Mutating a Minibinder Against a Bacterial PIN Domain Protein

The binder covers a mostly helical surface of a bacterial PIN domain-containing protein, where leucine, isoleucine and alanine side chains lie among charged residues and beside a loop. The binder has 71 residues and meets this surface mainly through its first helix, with further contacts from a loop and its second helix.

Target sequence: MTLFVDTNVLLDVLAKREPFYSAAAQVWSLAERGEVKACVSAISFNNLYYIIRKAESKDKAREALRLVRDVFEPIAPDARITNQSIDSPLDDFEDAVQFHSAVRAKARYLISRDPGDFPQTGPPVLTPEEFLATWSSSESGRAK

Starting binder sequence: MTEIERVRLMKRGAFIDFLHNAFAAEGENNPDGEPVDVDEAERRAYAAKADAAFSEFLRLRDELERLERQQ

Modelled complex:
């Protein structure tokens, strides 16, 4: 199955931000082991680069991007995604880009810390914890 | 788990420890987005942990490159 992962979930792992780190890291580990296919927006790389460069350095920011690239497939916005995002009623333009990118990727779920930030017209939006609850039930947690 | 897979995970963990402490030194580890005040002693302690973790990351990166070259 394909997941689309919000930038903030990536940052929760990379910066070990409690209380969100543990569930986000488990989703990251599933993708890293190839148990799910995970996608992110290409704009997430720009955002992570800016955040980490501001706090540290260009070289250290690039190392973080390499860690993300090793696990997550970037979805580049084209003209259609860009125009859909410009015309979106969402307040946050970057959330609009992510939403339309998740639709393009045919993601089964969009994984976000705050599902309320996204429309209900596309893939179901789950927190990492909500996703892990459904994953455990489908993979190994079945009662006999 | 292969040795390469183990070192890769350790490398990622070291980078995460680095970044966590680097953001904490700046008061930027609040997920609500508002920076917190960090006194100078706290800043220095976080910075020292970040430096140690980044040094470990670099060691593991070099070790991983060596192991992968041997493949």
């Amino acid at each position: 199955m394909t997941l689309f992962v919000d930038t903030n979930v990536l940052l929760d792992v990379l910066a070990k931000r409690e209380p969100f780190y543990s569930a986000a890291a488990q989703v990251w580990s599933l993708a890293e082991r190839g148990e799910v296919k995970a996608c992110v927006s290409a704009i997430s790389f720009n955002n992570l680069y800016y955040i980490i460069r501001k706090a540290e350095s260009k070289d250290k920011a690039r190392e973080a991007l390499r860690l993300v690239r090793d696990v997550f497939e970037p979805i580049a916005p084209d003209a259609r995604i860009t125009n859909q995002s410009i015309d979106s009623p969402l307040d946050d333009f970057e959330d609009a880009v992510q939403f339309h990118s998740a639709v393009r990727a045919k993601a089964r779920y969009l994984i976000s810390r705050d599902p309320g930030d996204f429309p209900q017209t596309g893939p179901p939006v789950l927190t990492p914890e909500e996703f892990l609850a459904t994953w455990s039930s489908s993979e190994s947690g079945r009662a006999k | 788990m292969t040795e390469i897979e183990r070192v890769r995970l350790m490398k990622r963990g070291a980078f995460i420890d680095f970044l966590h402490n680097a953001f904490a030194a700046e008061g930027e580890n609040n997920p609500d987005g508002e920076p917190v005040d960090v006194d100078e002693a706290e800043r220095r302690a976080y910075a020292a942990k970040a430096d140690a973790a980044f040094s470990e990351f670099l060691r593991l990166r070099d070790e991983l490159e060596r192991l992968e070259r041997q493949q």

All structures and outcomes here are computed predictions, untested by experiment. Every mutation is in the binder, and each mutant is compared with the working design, the best found so far.

1. F54Q+F57W changes two second-helix residues: Phe54 rests against target Lys60, and Phe57 against target Glu63. The mutant is expected to be a much weaker binder. It has no reliable bound position. Glutamine may cover the lysine's carbon chain poorly, or tryptophan may be too bulky, but the two effects cannot be separated.

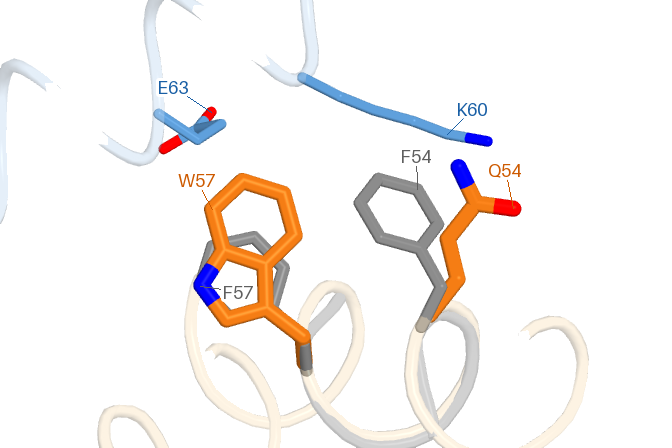
F54Q+F57W laid onto the earlier pose near target Lys60 and Glu63, with old side chains gray, new ones orange and target residues blue. Each close-up shows one of several predicted models, with close polar atoms joined by dashes; the text goes by what most predictions agree on, which may be fewer bonds.

2. H20N replaces a first-helix histidine that hydrogen-bonds to the backbone of target Ala15 and Lys16 and leans on Lys16. Predicted affinity decreases sharply. The complex can no longer be modelled with confidence. Asparagine also forms hydrogen bonds, but probably lacks the reach and flat ring that suit this spot.

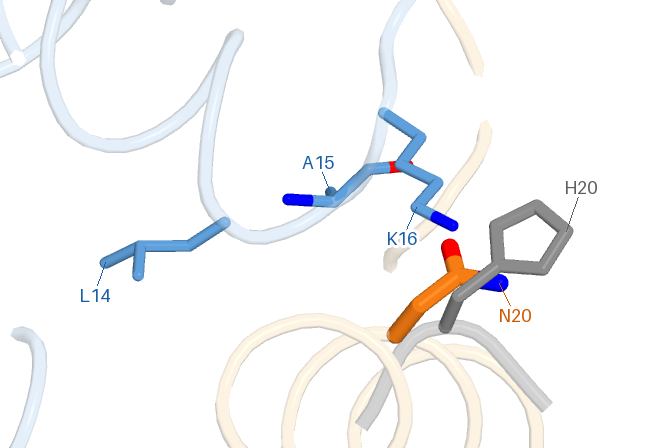
H20N beside target Leu14, Ala15 and Lys16.

3. I16L+E26R alters the first helix, where Ile16 touches target Leu14 and Lys16 and Glu26 has no lasting partner. The pair is expected to help, and this mutant becomes the working design. Leu16 keeps the Leu14 contact, while Arg26 reaches target Ala55. Binder His20 trades its hydrogen bond to target Ala15 for one to the Val13 backbone and meets Tyr21. Either mutation could account for the gain.

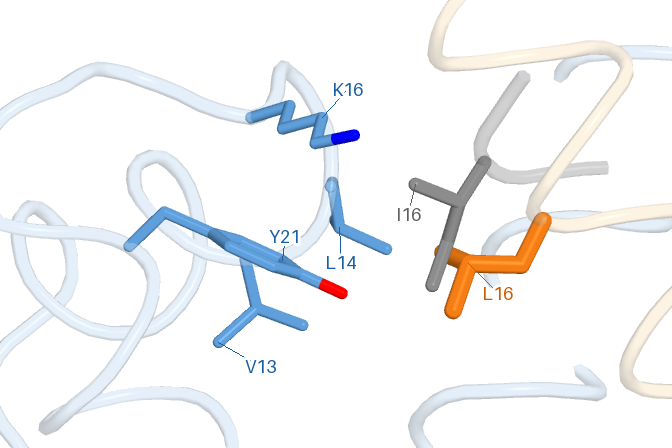
I16L with target Val13, Leu14, Lys16 and Tyr21.

4. F18D+F23Q replaces two first-helix rings. Phe18 lies against target Glu56 and Lys60, and Phe23 against target Leu14, Ala15, Ile51 and Ile52. The change is predicted to be very harmful, leaving no dependable binding mode. Aspartate might be repelled by Glu56, and polar glutamine seems a poor match for a hydrophobic patch.

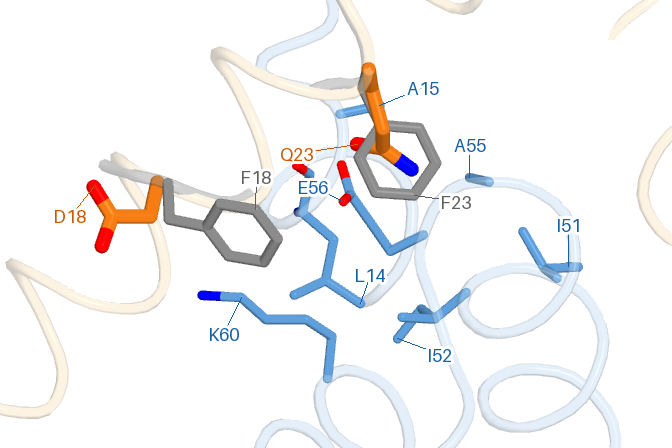
F18D+F23Q with target Leu14, Ala15, Ile51, Ile52, Ala55, Glu56 and Lys60.

5. F18K changes only the ring lying against target Glu56 and Lys60. The modelled interface deteriorates severely, and the binder's placement becomes uncertain. Although lysine could pair with Glu56, repulsion from Lys60 may outweigh that attraction.

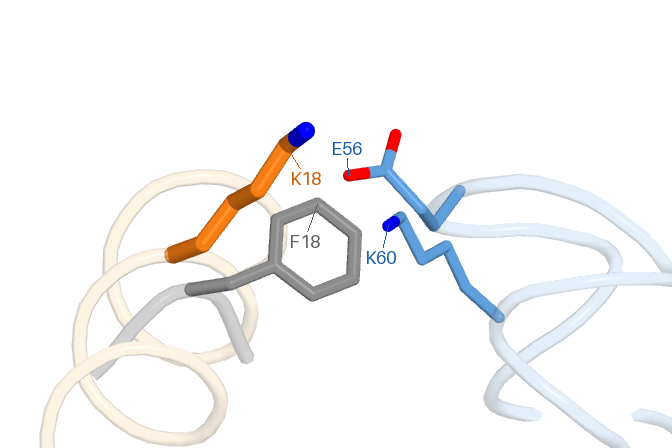
F18K near target Glu56 and Lys60.

6. L19I swaps a first-helix leucine touching target Leu14 for its isomer. This is expected to hurt badly. Yet Ile19 retains Leu14 and adds target Ile52, and neighboring binder residues gain contacts too, so the contacts do not explain the result. Isoleucine branches closer to the backbone, which may suit this helical position less well.

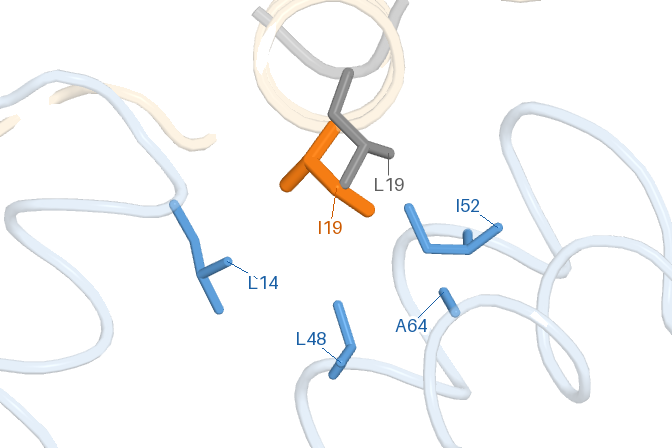
L19I among target Leu14, Leu48, Ile52 and Ala64.

7. F18G removes the side chain that meets target Glu56 and Lys60. The mutation is predicted to be harmless, with no clear gain, and is not kept. Gly18 makes no lasting contact, but binder Phe15 now reaches target Lys60 and binder Asp17 forms a salt bridge with target Lys16. The ring appears dispensable, which suggests that F18K suffers from what lysine adds.

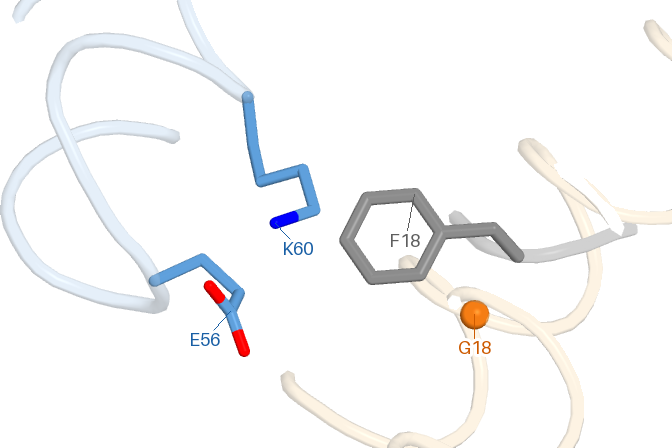
F18G beside target Glu56 and Lys60.

8. H20Y+P31L alters helix and loop together. His20 hydrogen-bonds to the target's Val13 backbone and touches Lys16 and Tyr21; Pro31 rests on target Phe20, with its backbone bonded to target Arg113. A far weaker binder is expected, and no trustworthy arrangement emerges. Tyrosine may be too large to reproduce histidine's hydrogen bond, though leucine could also disturb the loop.

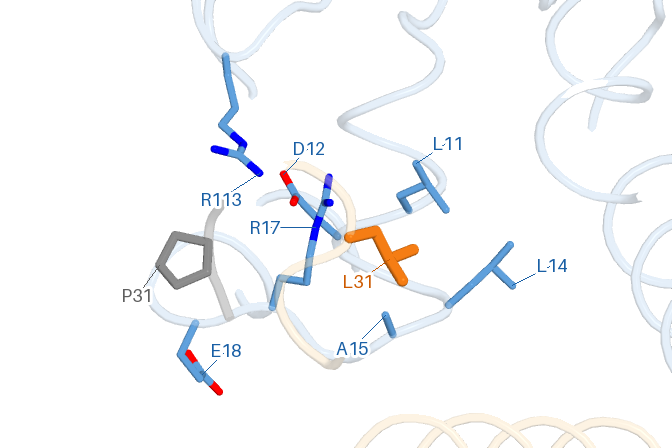
P31L laid onto the earlier pose near target Asp12, Arg17, Glu18 and Arg113.

9. F15K+H20F changes Phe15, which covers target Glu63, Ala64 and Leu67 from the first helix, and His20, which bonds to the target's Val13 backbone. Predicted affinity decreases greatly. The binder finds no convincing position. Lysine would bring charge to a partly hydrophobic surface, and phenylalanine's ring cannot supply histidine's hydrogen bond.

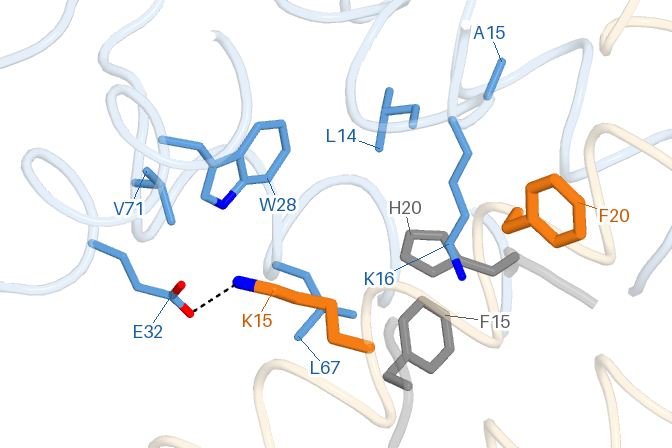
F15K+H20F with target Leu14, Ala15, Lys16 and Leu67.

10. F18V+P31E replaces the ring against target Glu56 and Lys60 and the proline contacting target Phe20 and Arg113. Predicted affinity is essentially unchanged, so the working design stands. Val18 touches only Lys60. Glu31 preserves both of proline's contacts and adds a backbone hydrogen bond to target Glu18, suggesting that proline itself is not essential.

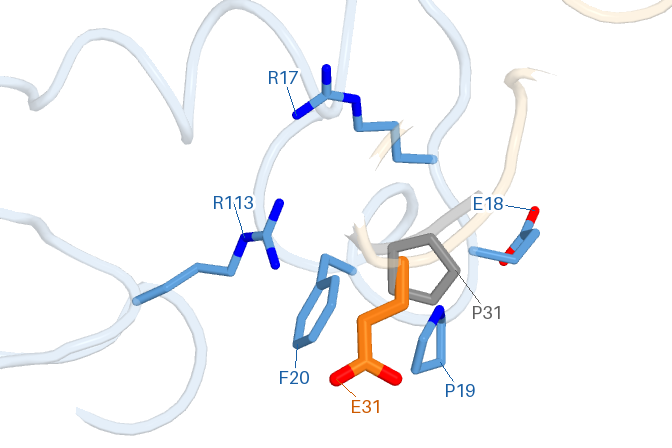
P31E with target Arg17, Glu18, Pro19, Phe20 and Arg113.

11. F15M+H20F again changes the residue covering target Glu63, Ala64 and Leu67, along with the histidine bonded to target Val13. The modelled interface deteriorates markedly. Met15 keeps phenylalanine's partners, whereas the new binder Phe20 touches only target Lys16. The missing hydrogen bond is a likely cause, consistent with the other His20 replacements, although methionine may contribute.

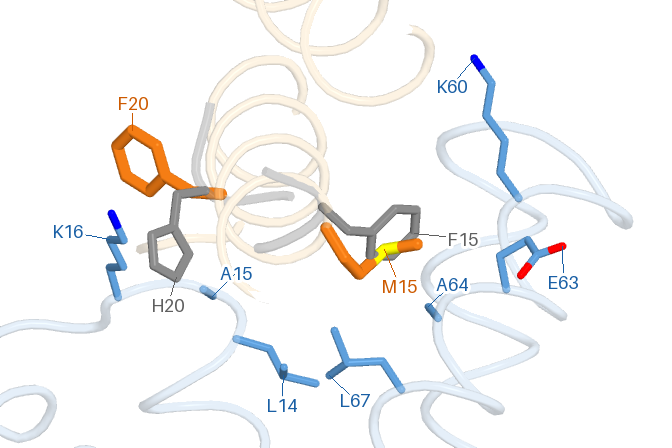
F15M+H20F with target Lys16, Glu63, Ala64 and Leu67.

12. F23L+R26E shrinks the residue on target Leu14, Ala15, Ile51 and Ile52, and restores glutamate where Arg26 touches target Ala55. The combination is expected to hurt. Leu23 keeps those hydrophobic partners and Glu26 forms a salt bridge with target Lys54, but the binder shifts and its Arg12 leaves target Leu67. The new position may fit less well overall.

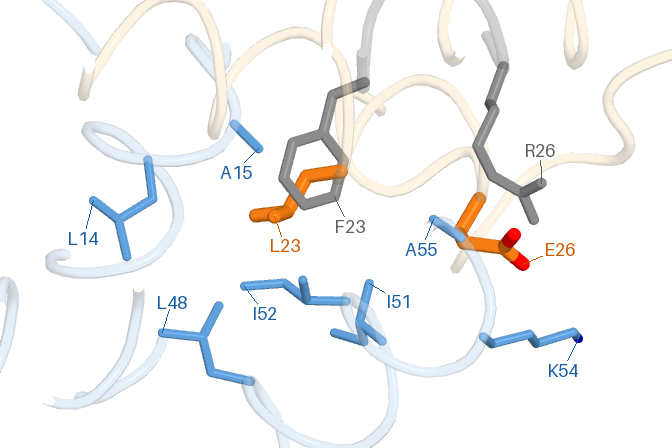
F23L+R26E with target Leu14, Ala15, Ile51, Ile52, Lys54 and Ala55.

13. L9R changes a first-helix leucine that only grazes target Glu32. Predicted affinity increases, and the mutation is carried forward. Arg9 merely brushes target Glu32 and Arg33, while binder Phe15 gains target Lys60. These contacts explain little, but a positive charge may suit this acidic edge better than leucine does.

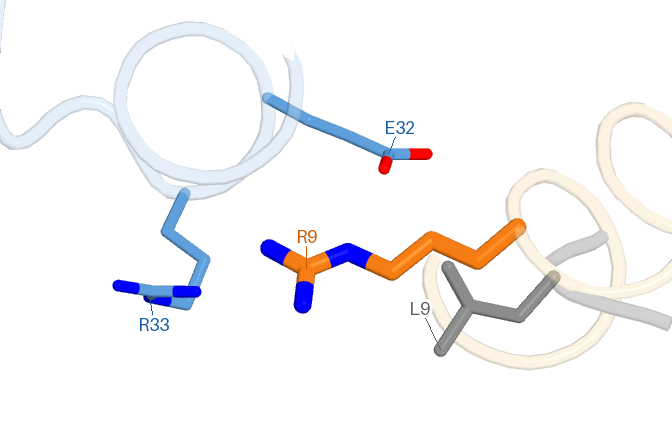
L9R near target Glu32 and Arg33.

14. R12Y+L19K replaces first-helix Arg12, which forms salt bridges with target Glu32 and Asp70, and Leu19, now in light contact with target Leu14, Ile52 and Ala64. The pair is predicted to be very harmful. No confident complex results. Tyrosine cannot make salt bridges, and lysine would put charge among hydrophobic groups; either could be responsible.

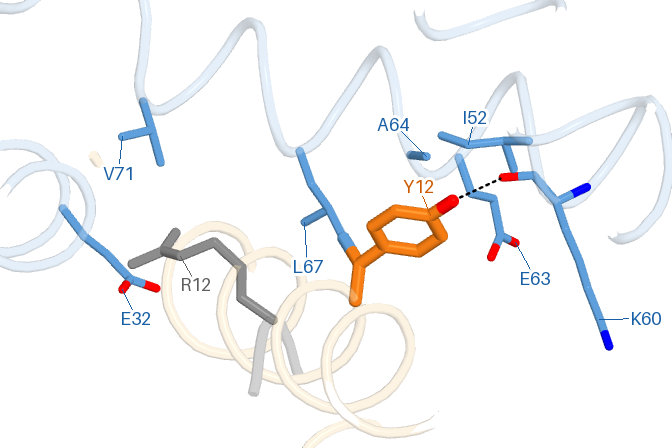
R12Y with the target surface around Glu32, Leu67 and Val71.

15. F18L+F57H changes the rings against target Glu56 and Lys60 and against target Glu63, respectively. This mutant is expected to be a weaker binder. Leu18 retains Lys60, but His57 scarcely reaches Glu63. Since position 18 tolerates glycine and valine, looser packing at 57 is the more likely cause, though it is not tested alone.

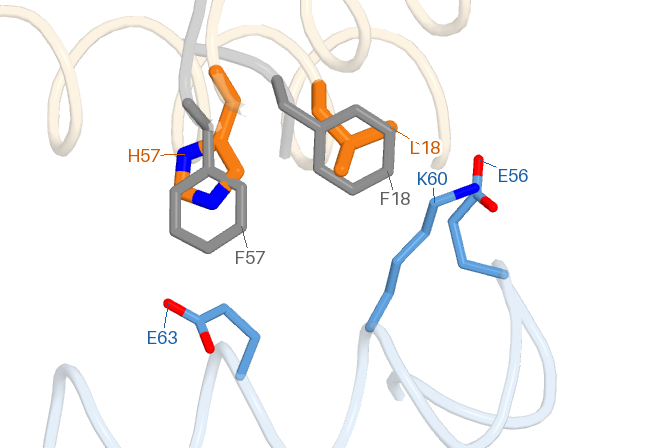
F18L+F57H with target Glu56, Lys60 and Glu63.

16. P31D+D51S replaces the loop proline contacting target Phe20 and Arg113, and a second-helix aspartate with no steady target partner. Predicted affinity decreases steeply. Asp31 forms salt bridges with target Arg17 and Arg113 but also approaches target Asp12. Because glutamate is tolerated here, the problem may be where the shorter side chain holds its charge. Ser51 makes no lasting contact, but an indirect effect remains possible.

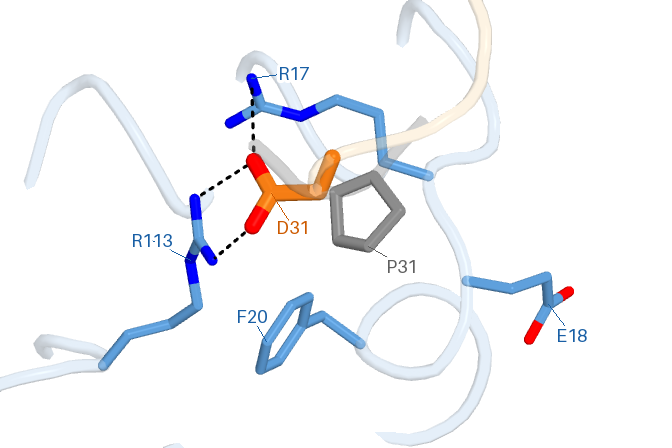
P31D with target Arg17, Glu18, Phe20 and Arg113.

17. F18H+N30S changes the ring against target Glu56 and Lys60 and a loop asparagine that skims target Arg17. The modelled interface improves, and both mutations are kept. His18 still lies against Lys60 and now hydrogen-bonds to both it and Glu56, as a polar ring can between opposite charges. Ser30 lightly touches target Arg17 and Glu18, and binder Asn29 gains a backbone hydrogen bond to Glu18, so either mutation may contribute.

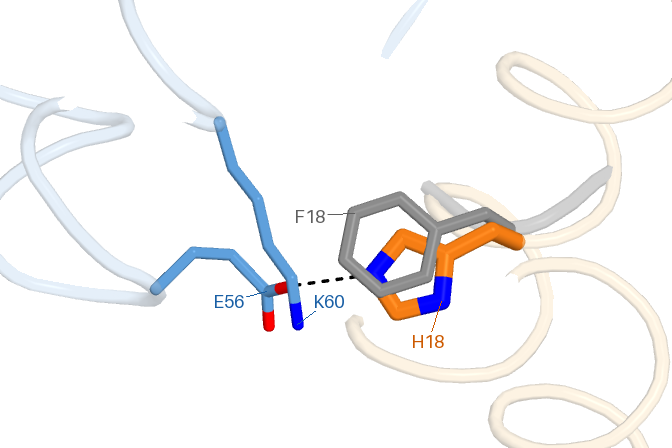
F18H with target Glu56 and Lys60.

The best design carries L9R+I16L+F18H+E26R+N30S. It has a confidently modelled interface and is expected to be a much stronger binder than the starting design.

Final binder sequence: MTEIERVRRMKRGAFLDHLHNAFAARGENSPDGEPVDVDEAERRAYAAKADAAFSEFLRLRDELERLERQQ

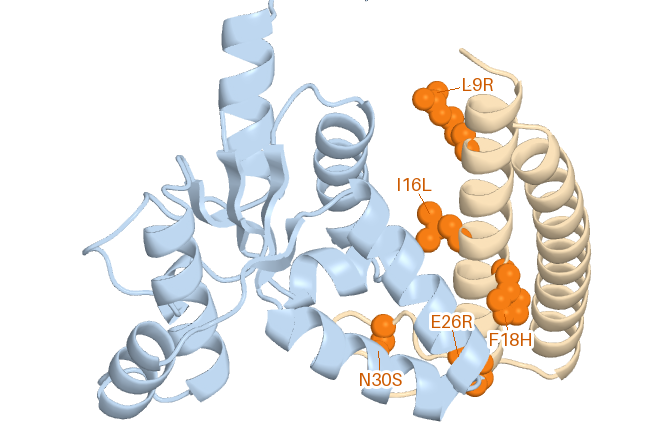
The final complex, with the target pale blue, the binder pale orange and side chains that differ from the start as orange spheres.

The predictions favor a binder whose first helix presents hydrophobic side chains to the target's nonpolar patches: Phe15 over target Ala64 and Leu67, Leu16 and Leu19 against target Leu14, and Phe23 on target Ala15 and Ala55. Binder His20 appears particularly important, combining ring packing with a hydrogen bond to the target backbone.

Around this core, the modelled interface pairs binder Arg12 with target Glu32, with Arg9 nearby, and binder Arg26 with target Glu56. Position 18 tolerates small side chains, but the best design places histidine there to bond with target Glu56 and Lys60. Binder Phe54 and Phe57 cover target Lys60 and Glu63, while the loop backbone holds target Glu18 and Arg113.

The predictions disfavor lysine at binder position 18, isoleucine at 19 and asparagine at 20. With less certainty, because these come from paired mutations, they also argue against other rings at 20, charged or polar residues at 15, 19 and 23, aspartate at 18 or 31, and replacing Arg12 or the second helix's interface phenylalanines.